# Reading a nanobody interface on a Prevotella acetyltransferase

Our target is an acetyltransferase from Prevotella bivia, and the sequence we have may be just one domain of it.

Target sequence: MITLRYTVDEASLLQVKKYICKVSNDFNPPFIEEVKDLDMYLDKICSKAKRFEVWLDNILIGLMFAYLNEELSQIYIPFISVDRDYRKRGIARALLDQLKFFKGYSFIRLEVIKNNEALFFYRKYGFVIEENRNNKYLMKYSI

The site takes in the target's N-terminal strand, a helix from much later in the chain, and the loops adjoining both. Against it we set a nanobody of 113 residues.

Starting design: DVQLVESGGGLVQPGGSLRLSCAASESTFSKVFMAWYRQGPGEQRELVAVISPEGGAGYADSVKGRFTISRDNAKNMVYLLMSNLRPEDTAVYYCNRWLGGPWGQGTQVTVSS

The predicted pose of the binder on its target:
């Protein structure tokens, strides 16, 4: 039995960078191609978003960023990834479930590329399509 | 490594109250979700309550309104205040990281007249 460790804001910037570089090609287009300067992006997002990490021993195998916006009563997820070798084990569901325990928020929102297989996962989780945005859907989960 | 020591259990009459304590030797305690679970006779272990690092809590429907989970991050402690106890609450109670293991020995709560 694999025992995973779920943490909040534990990973160092270096650990986050290594993980993102490792999993970048799992995105279409690759995540690194979507940002102008990875180091600047990581500095900004790590200072403003909460990080939700999943570890096997000391190795990061899952990562989710979340912006908690009290004014909009919204939690926005700009990034969520589970290492391909550890998928289909409920890890992404567990990451999302953590957001439900933050008080003062009504909605969780994210964007997903229309042809991405993750769309089926979000629908099964309970997200609905809120808006059609060219090559992406804006999806919303009501807490 | 995580060591978990539950305490505060005992024998109590229906309608009574107990406060369970959990001492955790988790180096990242202030950064993890903590939870209380229970296992009744012949039953599977079930989630009772969850608490976020910042104190946001969730409860199983069977205990909502009667139980309160809390934490003290400075002392690495988690608590479960149980009120208006019922015979159905009889179980061994365990604390752990949410979705975590390994398990401590737990603390027995017995609600009986």
């Amino acid at each position: 039995m694999i025992t995973l460790r779920y943490t909040v804001d534990e990973a160092s910037l270096l650990q986050v960078k290594k993980y993102i570089c490792k999993v970048s090609n799992d995105f279409n287009p690759p995540f690194i191609e979507e940002v102008k300067d990875l180091d600047m992006y990581l500095d900004k997002i790590c200072s403003k978003a909460k990080r939700f990490e999943v570890w096997l021993d000391n190795i990061l195998i899952g990562l989710m960023f979340a912006y908690l916006n009290e004014e909009l009563s919204q939690i926005y997820i700009p990034f969520i990834s589970v290492d391909r070798d550890y998928r289909k084990r409920g890890i992404a569901r567990a990451l999302l479930d953590q957001l439900k325990f933050f008080k003062g928020y009504s909605f969780i929102r994210l964007e997903v590329i229309k042809n991405n297989e993750a769309l089926f996962f979000y629908r099964k989780y309970g997200f609905v399509i809120e808006e059609n945005r060219n090559n992406k859907y804006l999806m919303k989960y009501s807490i | 490594d995580v060591q978990l020591v539950e305490s505060g259990g005992g024998l109590v009459q229906p309608g009574g109250s107990l406060r369970l304590s959990c001492a955790a030797s988790e180096s990242t305690f202030s950064k993890v979700f903590m939870a209380w679970y229970r296992q009744g006779p012949g039953e599977q272990r079930e989630l009772v309550a969850v608490i976020s690092p910042e104190g946001g809590a969730g409860y199983a429907d069977s205990v909502k309104g009667r139980f309160t989970i809390s934490r003290d991050n400075a002392k690495n402690m988690v608590y479960l205040l149980m009120s208006n106890l019922r015979p159905e609450d009889t179980a061994v109670y365990y604390c752990n990281r949410w979705l975590g293991g390994p398990w401590g020995q737990g603390t027995q709560v017995t609600v009986s007249s």

Residues are numbered sequentially along each chain, not by an antibody scheme. Every structure and outcome here is computed, and none has been confirmed by experiment. We compare each mutant with the parent, meaning the best design up to that point.

## CDR2 and the contacts along the target strand

We begin with E54D, in CDR2, where the binder's Glu54 forms a salt bridge with target Lys50. This change is expected to help, and the mutant becomes the parent. Asp54 makes the same bridge with one less methylene. A shorter side chain may cost less to hold in place, but the contacts themselves do not explain the gain.

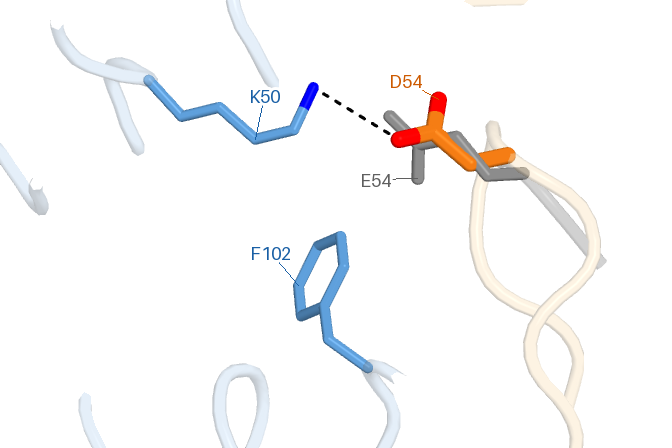
E54D is shown with the old side chain in gray, the new one in orange, and target Lys50 and Phe102 in blue. These views use one predicted model apiece and draw its polar contacts as dashes; the text counts only contacts that most of the models share.

Now take V32E, in CDR1, whose valine only grazes target Tyr6 and Thr7. Predicted binding is weaker, so we keep the valine. Glu32 rests against target Arg5 without forming a salt bridge, and perhaps its carboxylate gives up water for too little in return.

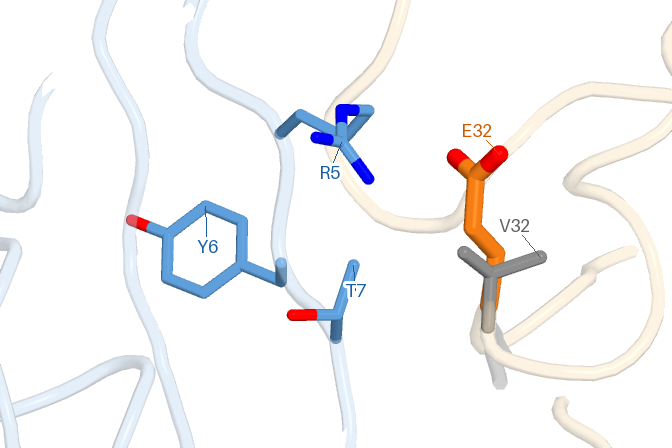
V32E sits beside target Arg5, Tyr6 and Thr7.

What about trimming two side chains, with S52A and L99A? Ser52 in CDR2 brushes target Phe101 and Phe102, while Leu99 in CDR3 lies against target Tyr6. The mutant underperforms in silico and is set aside. Ala52 brushes only Phe102, and Ala99 still reaches Tyr6. Either the missing hydroxyl or the missing bulk could be responsible.

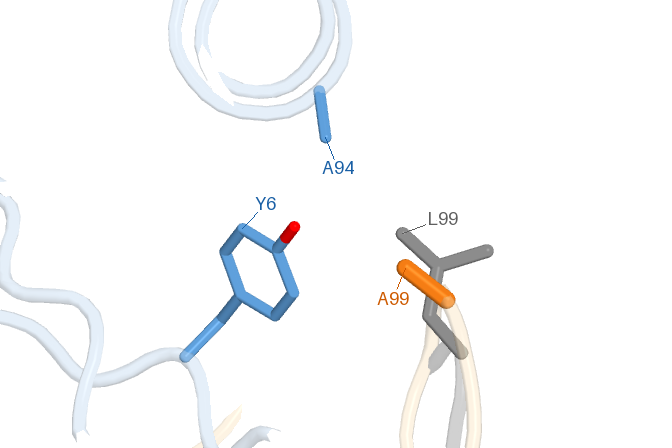
L99A is drawn with target Tyr6 and Ala94.

K31Y and L99W bring in two aromatic side chains. Lys31 in CDR1 makes a backbone-to-backbone hydrogen bond with target Val8, bonds to the backbone of target Asp9, and forms a salt bridge with target Glu10. The binder's Leu99 still leans on target Tyr6. Together these changes are expected to hurt a great deal, and the parent stays. The mutant cannot be placed reliably on the target, so we can only suspect the lost charge pair or crowding by the rings.

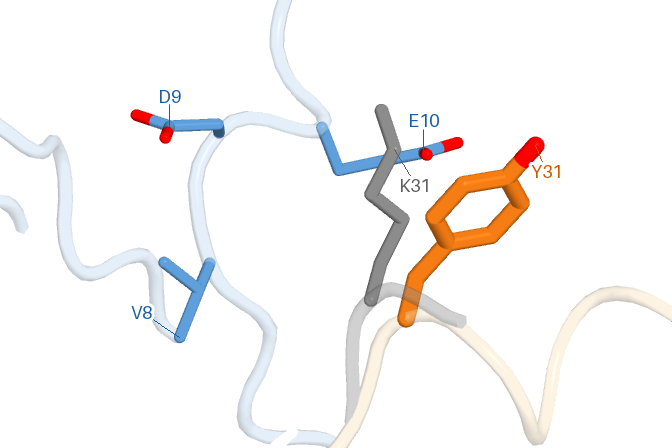
K31Y is overlaid on the parent's pose, next to target Val8, Asp9 and Glu10.

Next come T28S in CDR1 and P53L in CDR2. The threonine sits against target Glu10, and the proline against target Val8. Predicted binding is stronger, and we carry both changes forward. Ser28 now hydrogen-bonds to Glu10, and Leu53 keeps the Val8 contact. Meanwhile, target Phe101 gains a contact with the binder's Ser52 and loses one with its Trp98. The new hydrogen bond may be the reason, or leucine may fit the nonpolar valine better, but this mutant cannot separate the two.

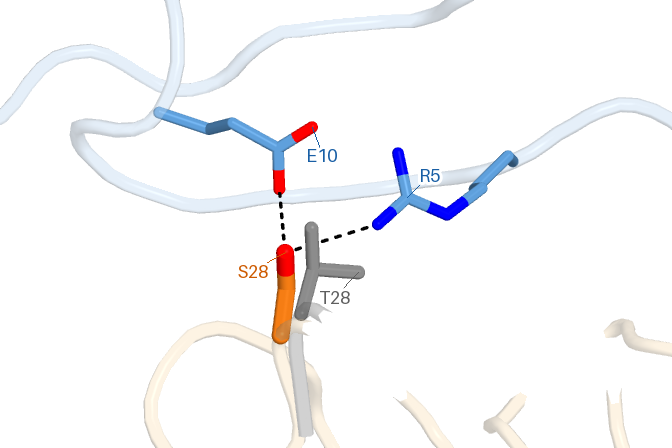
T28S appears with target Arg5 and Glu10.

## CDR3 and the target's paired phenylalanines

R97P and G100R move an arginine along CDR3. The binder's Arg97 lies against target Arg5, positive beside positive, and its Gly100 just skims target Thr3. This mutant underperforms in silico, so neither change stays. Pro97 has no lasting contact, while Arg100 takes up the position against Arg5. The likely repulsion has simply moved, and the loop may also suffer from gaining a proline and losing a glycine.

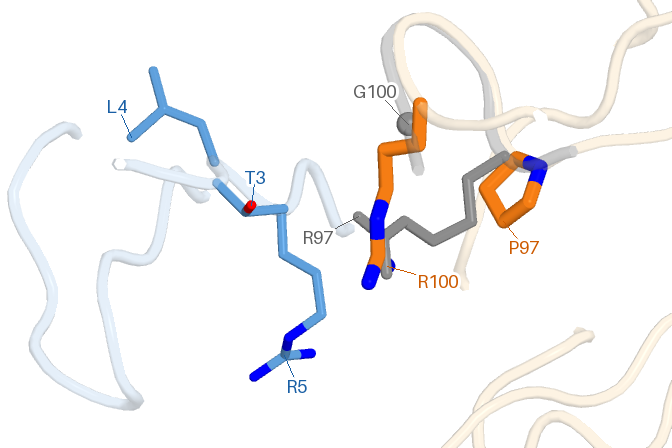
G100R and R97P are shown near target Thr3, Leu4 and Arg5.

Consider S28Y, V50W and D54W. In the parent, Ser28 bonds to target Glu10, and Val50 in CDR2 touches target Phe101. Asp54 is now modelled against target Phe102, with a hydrogen bond to the backbone of target Lys103. Predicted binding is far weaker, and we keep the parent. No dependable bound arrangement emerges, possibly because three large rings are more than the interface can accommodate.

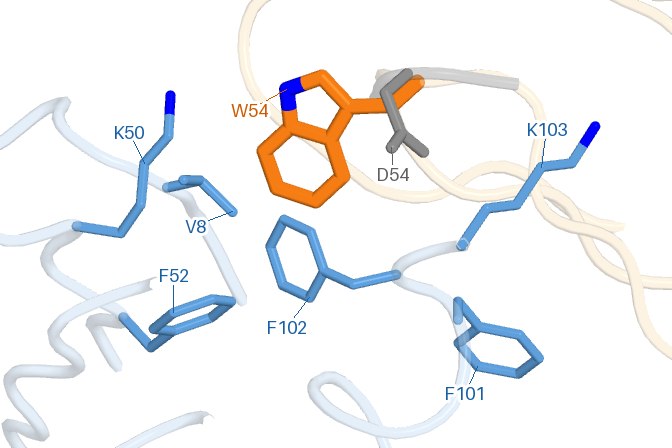
D54W is shown among target residues including Lys50, Phe101, Phe102 and Lys103.

Back in CDR3, we have L99I and G101S, where the leucine contacts target Tyr6 and the glycine lightly touches target Thr3. The pair is expected to hurt, and we drop it. Yet Ile99 keeps the Tyr6 contact, and Ser101 adds a hydrogen bond to Thr3. The contacts do not explain the result, which reminds us that an added hydrogen bond need not mean a better design.

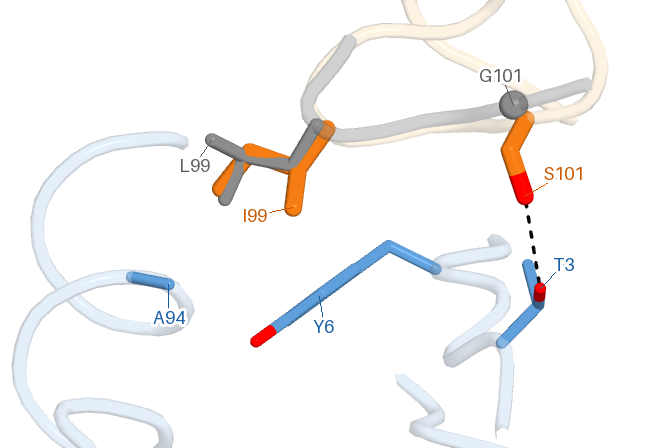
L99I and G101S appear alongside target Thr3, Tyr6 and Ala94.

F33Q, L53D and W98S put a polar residue into each CDR. The binder's Phe33 nestles among target Val8, Gln98, Phe101 and Phe102. Its Leu53 also meets Val8, and its Trp98 lies along the target helix at Ala94, Asp97 and Gln98. The mutant underperforms badly in silico and is discarded. It has no trustworthy placement, plausibly because so much nonpolar surface is gone, though we cannot blame any one change.

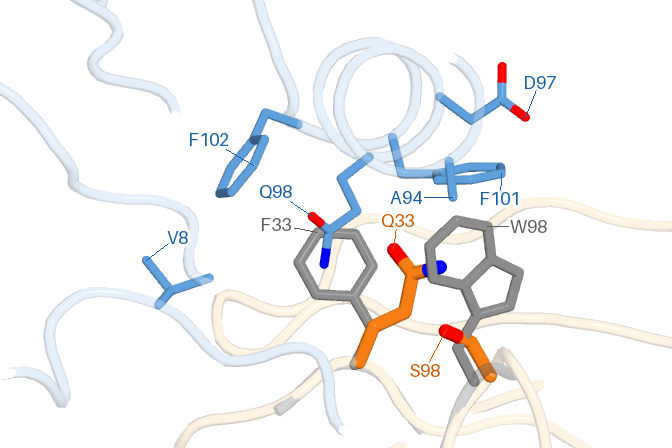
F33Q and W98S are laid onto the parent's pose, with target Val8, Ala94, Asp97, Gln98, Phe101 and Phe102.

## The two ends of the target strand

S28E is a single change, at the serine that hydrogen-bonds to target Glu10. Predicted binding is weaker, so serine stays. Glu28 finds no steady partner, as we might expect if the two negative side chains keep away from each other.

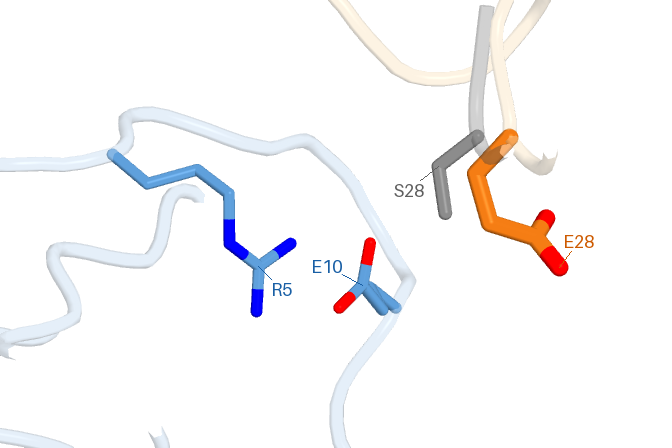
S28E is drawn beside target Arg5 and Glu10.

Now combine A57S, L99A and G101L. Ala57 in CDR2 grazes target Phe101, while in CDR3 Leu99 rests on target Tyr6 and Gly101 skims target Thr3. The mutant outperforms the parent in silico, and all three changes go forward.

Ser57 and Ala99 touch what their predecessors touched. Leu101, however, lies against target Leu4 and makes a backbone-to-backbone hydrogen bond with it. The binder's Trp98 gains contact with target Tyr6 and a hydrogen bond to the backbone of target Ala94. Its Arg97 no longer presses on target Arg5, although its Glu26 comes near the like charge of target Glu10. The new grip on the strand is an attractive explanation, and the smaller Ala99 may let Trp98 settle. Still, no change is isolated here, and L99A also appeared in a mutant that underperformed.

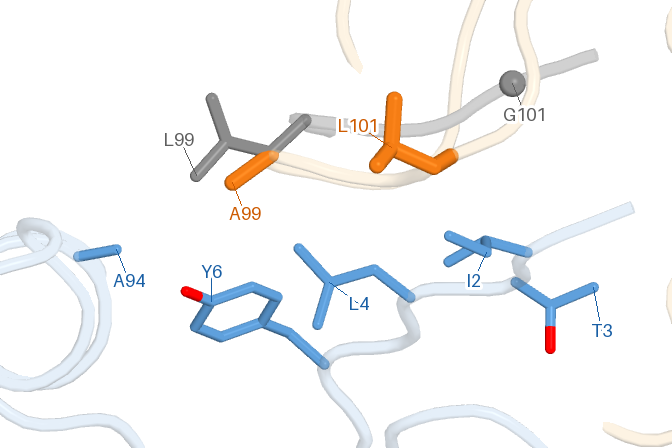
L99A and G101L are shown with target Ile2, Thr3, Leu4, Tyr6 and Ala94.

## The loop after the target helix

D54L and G100L add two leucines to the binder. The aspartate lies against target Phe102, and the glycine now brushes target Leu4. These changes are expected to hurt severely, so the parent stands. The mutant's position on the target is too uncertain to read contacts from. Position 54 may prefer a polar group, or CDR3 may need the flexibility of Gly100.

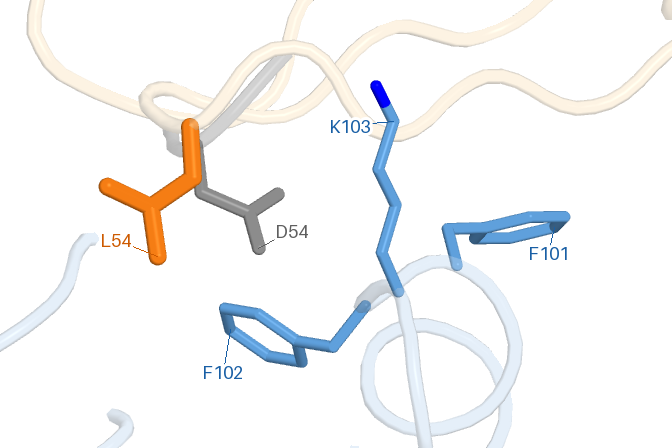
D54L is superimposed on the parent's pose, by target Phe101, Phe102 and Lys103.

V50K, D54W and G55Y all fall in CDR2. The valine contacts target Phe101, the aspartate contacts target Phe102, and the glycine just reaches target Lys103. Predicted binding is much weaker, and none of the changes is kept. We get no reliable complex. A charge against a phenylalanine ring could be costly, as could two bulky residues in a tight loop.

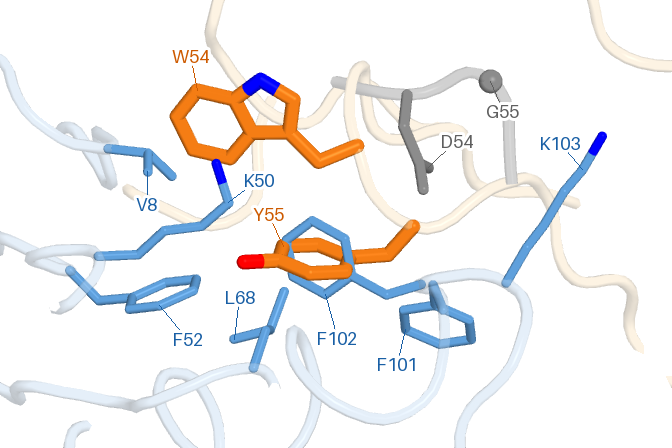
D54W and G55Y are laid onto the parent's pose, near target residues including Lys50, Phe101, Phe102 and Lys103.

## CDR1 and its neighbors

Take S28K, K31F and F33W together. The binder's Ser28 bonds to target Glu10, its Lys31 touches that glutamate and bonds to the target backbone at Val8 and Asp9, and its Phe33 spans target Val8, Gln98, Phe101 and Phe102. In silico, the mutant underperforms by a wide margin, and we leave it behind. With no credible placement to inspect, we can only guess that tryptophan is too large or that the polar contacts are disturbed.

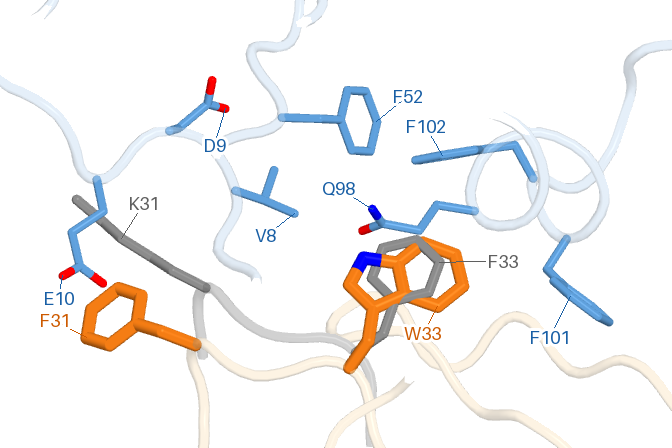
F33W and K31F appear with target residues including Val8, Asp9, Glu10, Phe101 and Phe102.

S28G removes the binder side chain that bonds to target Glu10. This change alone is expected to hurt greatly, so we retain serine. Gly28 makes no stable contact, and the effects spread. The binder's Glu26 loses its salt bridge with target Arg5, along with its closeness to Glu10, and its Lys31 loses the bond to the backbone of target Asp9. Serine probably helps hold CDR1 in shape, where glycine lets it loosen.

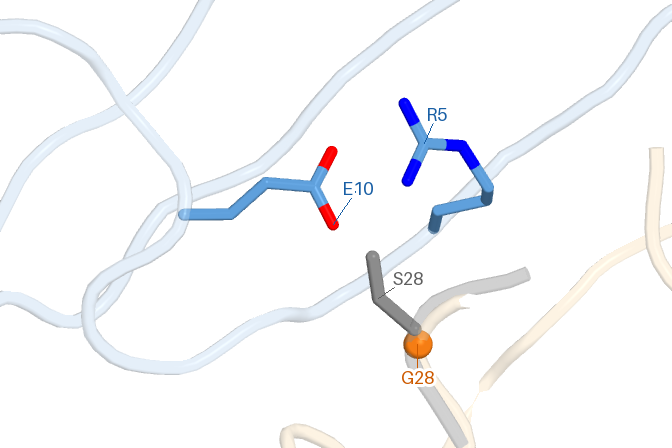
S28G is shown next to target Arg5 and Glu10.

F33H and P102L alter two separate patches. The binder's Phe33 sits in the cluster around target Phe101, and its Pro102, in CDR3, rests on target Met1 and Thr3. Predicted binding is far weaker, leaving the parent in place. The mutant has no well-defined position on the target. Histidine may be too polar for the cluster, or the loop may miss proline's rigidity.

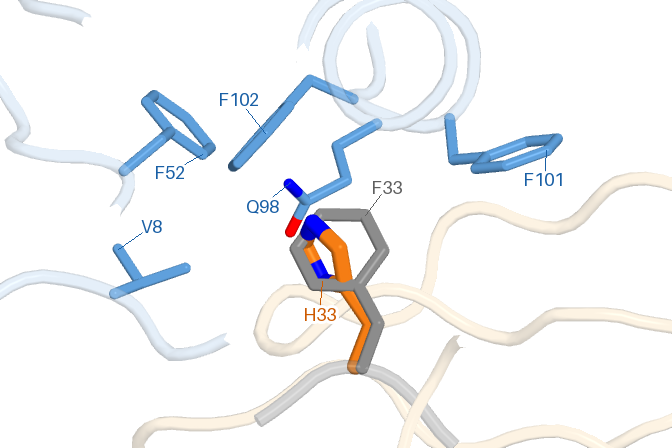
F33H is drawn among target Val8, Phe52, Gln98, Phe101 and Phe102.

With F33L, L53I and G58N, we replace that same phenylalanine, the leucine on target Val8, and a CDR2 glycine that grazes target Phe101. The mutant underperforms sharply in silico and is not kept. Leu33 holds target Gln98 and Phe101 but loses Val8 and Phe102. Ile53 touches both of those, and Asn58 lies against Phe101. It seems that contacts added nearby cannot replace one ring spanning the patch, although the other two changes may carry costs of their own.

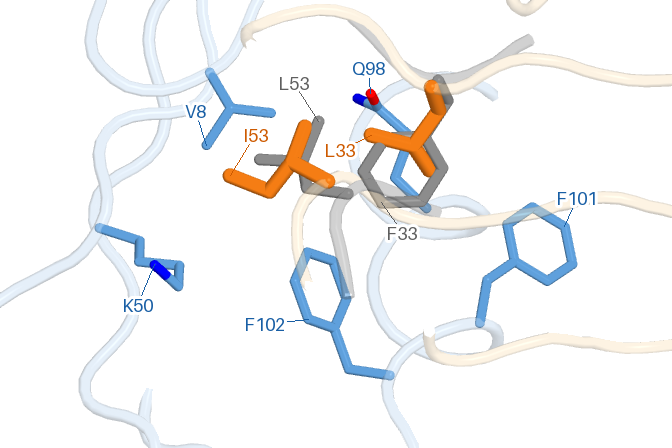
F33L and L53I are shown with target Val8, Lys50, Gln98, Phe101 and Phe102.

## The whole interface

The best design overall carries T28S, P53L, E54D, A57S, L99A and G101L, and its predicted binding is far stronger than that of the starting design. Its interface is modelled with confidence.

Final design: DVQLVESGGGLVQPGGSLRLSCAASESSFSKVFMAWYRQGPGEQRELVAVISLDGGSGYADSVKGRFTISRDNAKNMVYLLMSNLRPEDTAVYYCNRWAGLPWGQGTQVTVSS

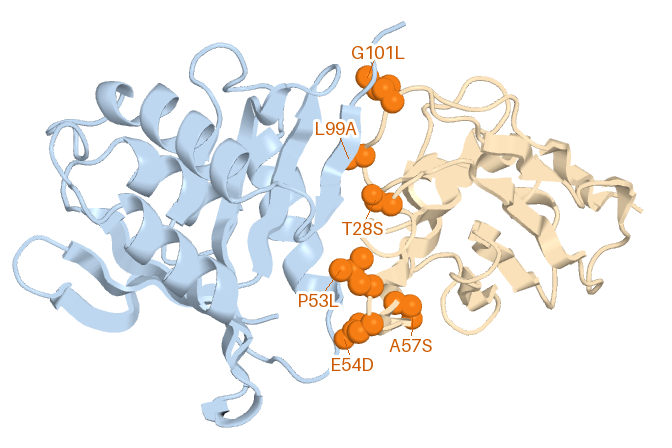
The whole final complex has the target in pale blue, the binder in pale orange, and the side chains that differ from the start as orange spheres.

So what does this target want? The predictions favor a nonpolar center. Binder Phe33 spans target Val8, Gln98, Phe101 and Phe102, supported by the binder's Val50 and Leu53, while its Trp98 links target Tyr6 to the helix. Every mutant replacing Phe33 fares far worse, though always in the company of other changes.

Along the target strand, they favor backbone hydrogen bonds at both ends, from binder Lys31 to target Val8 and from binder Leu101 to target Leu4. In the best CDR3, that leucine follows the small Ala99 and Gly100. At the edges, single changes give us the clearest evidence for short polar side chains on the binder: serine at 28, bonding to target Glu10, and aspartate rather than glutamate at 54.

The predictions disfavor glutamate at binder positions 28 and 32, and glycine at 28. With less certainty about the individual culprits, they also argue against making the center polar, replacing the binder's Gly100, or adding several large aromatic side chains at once.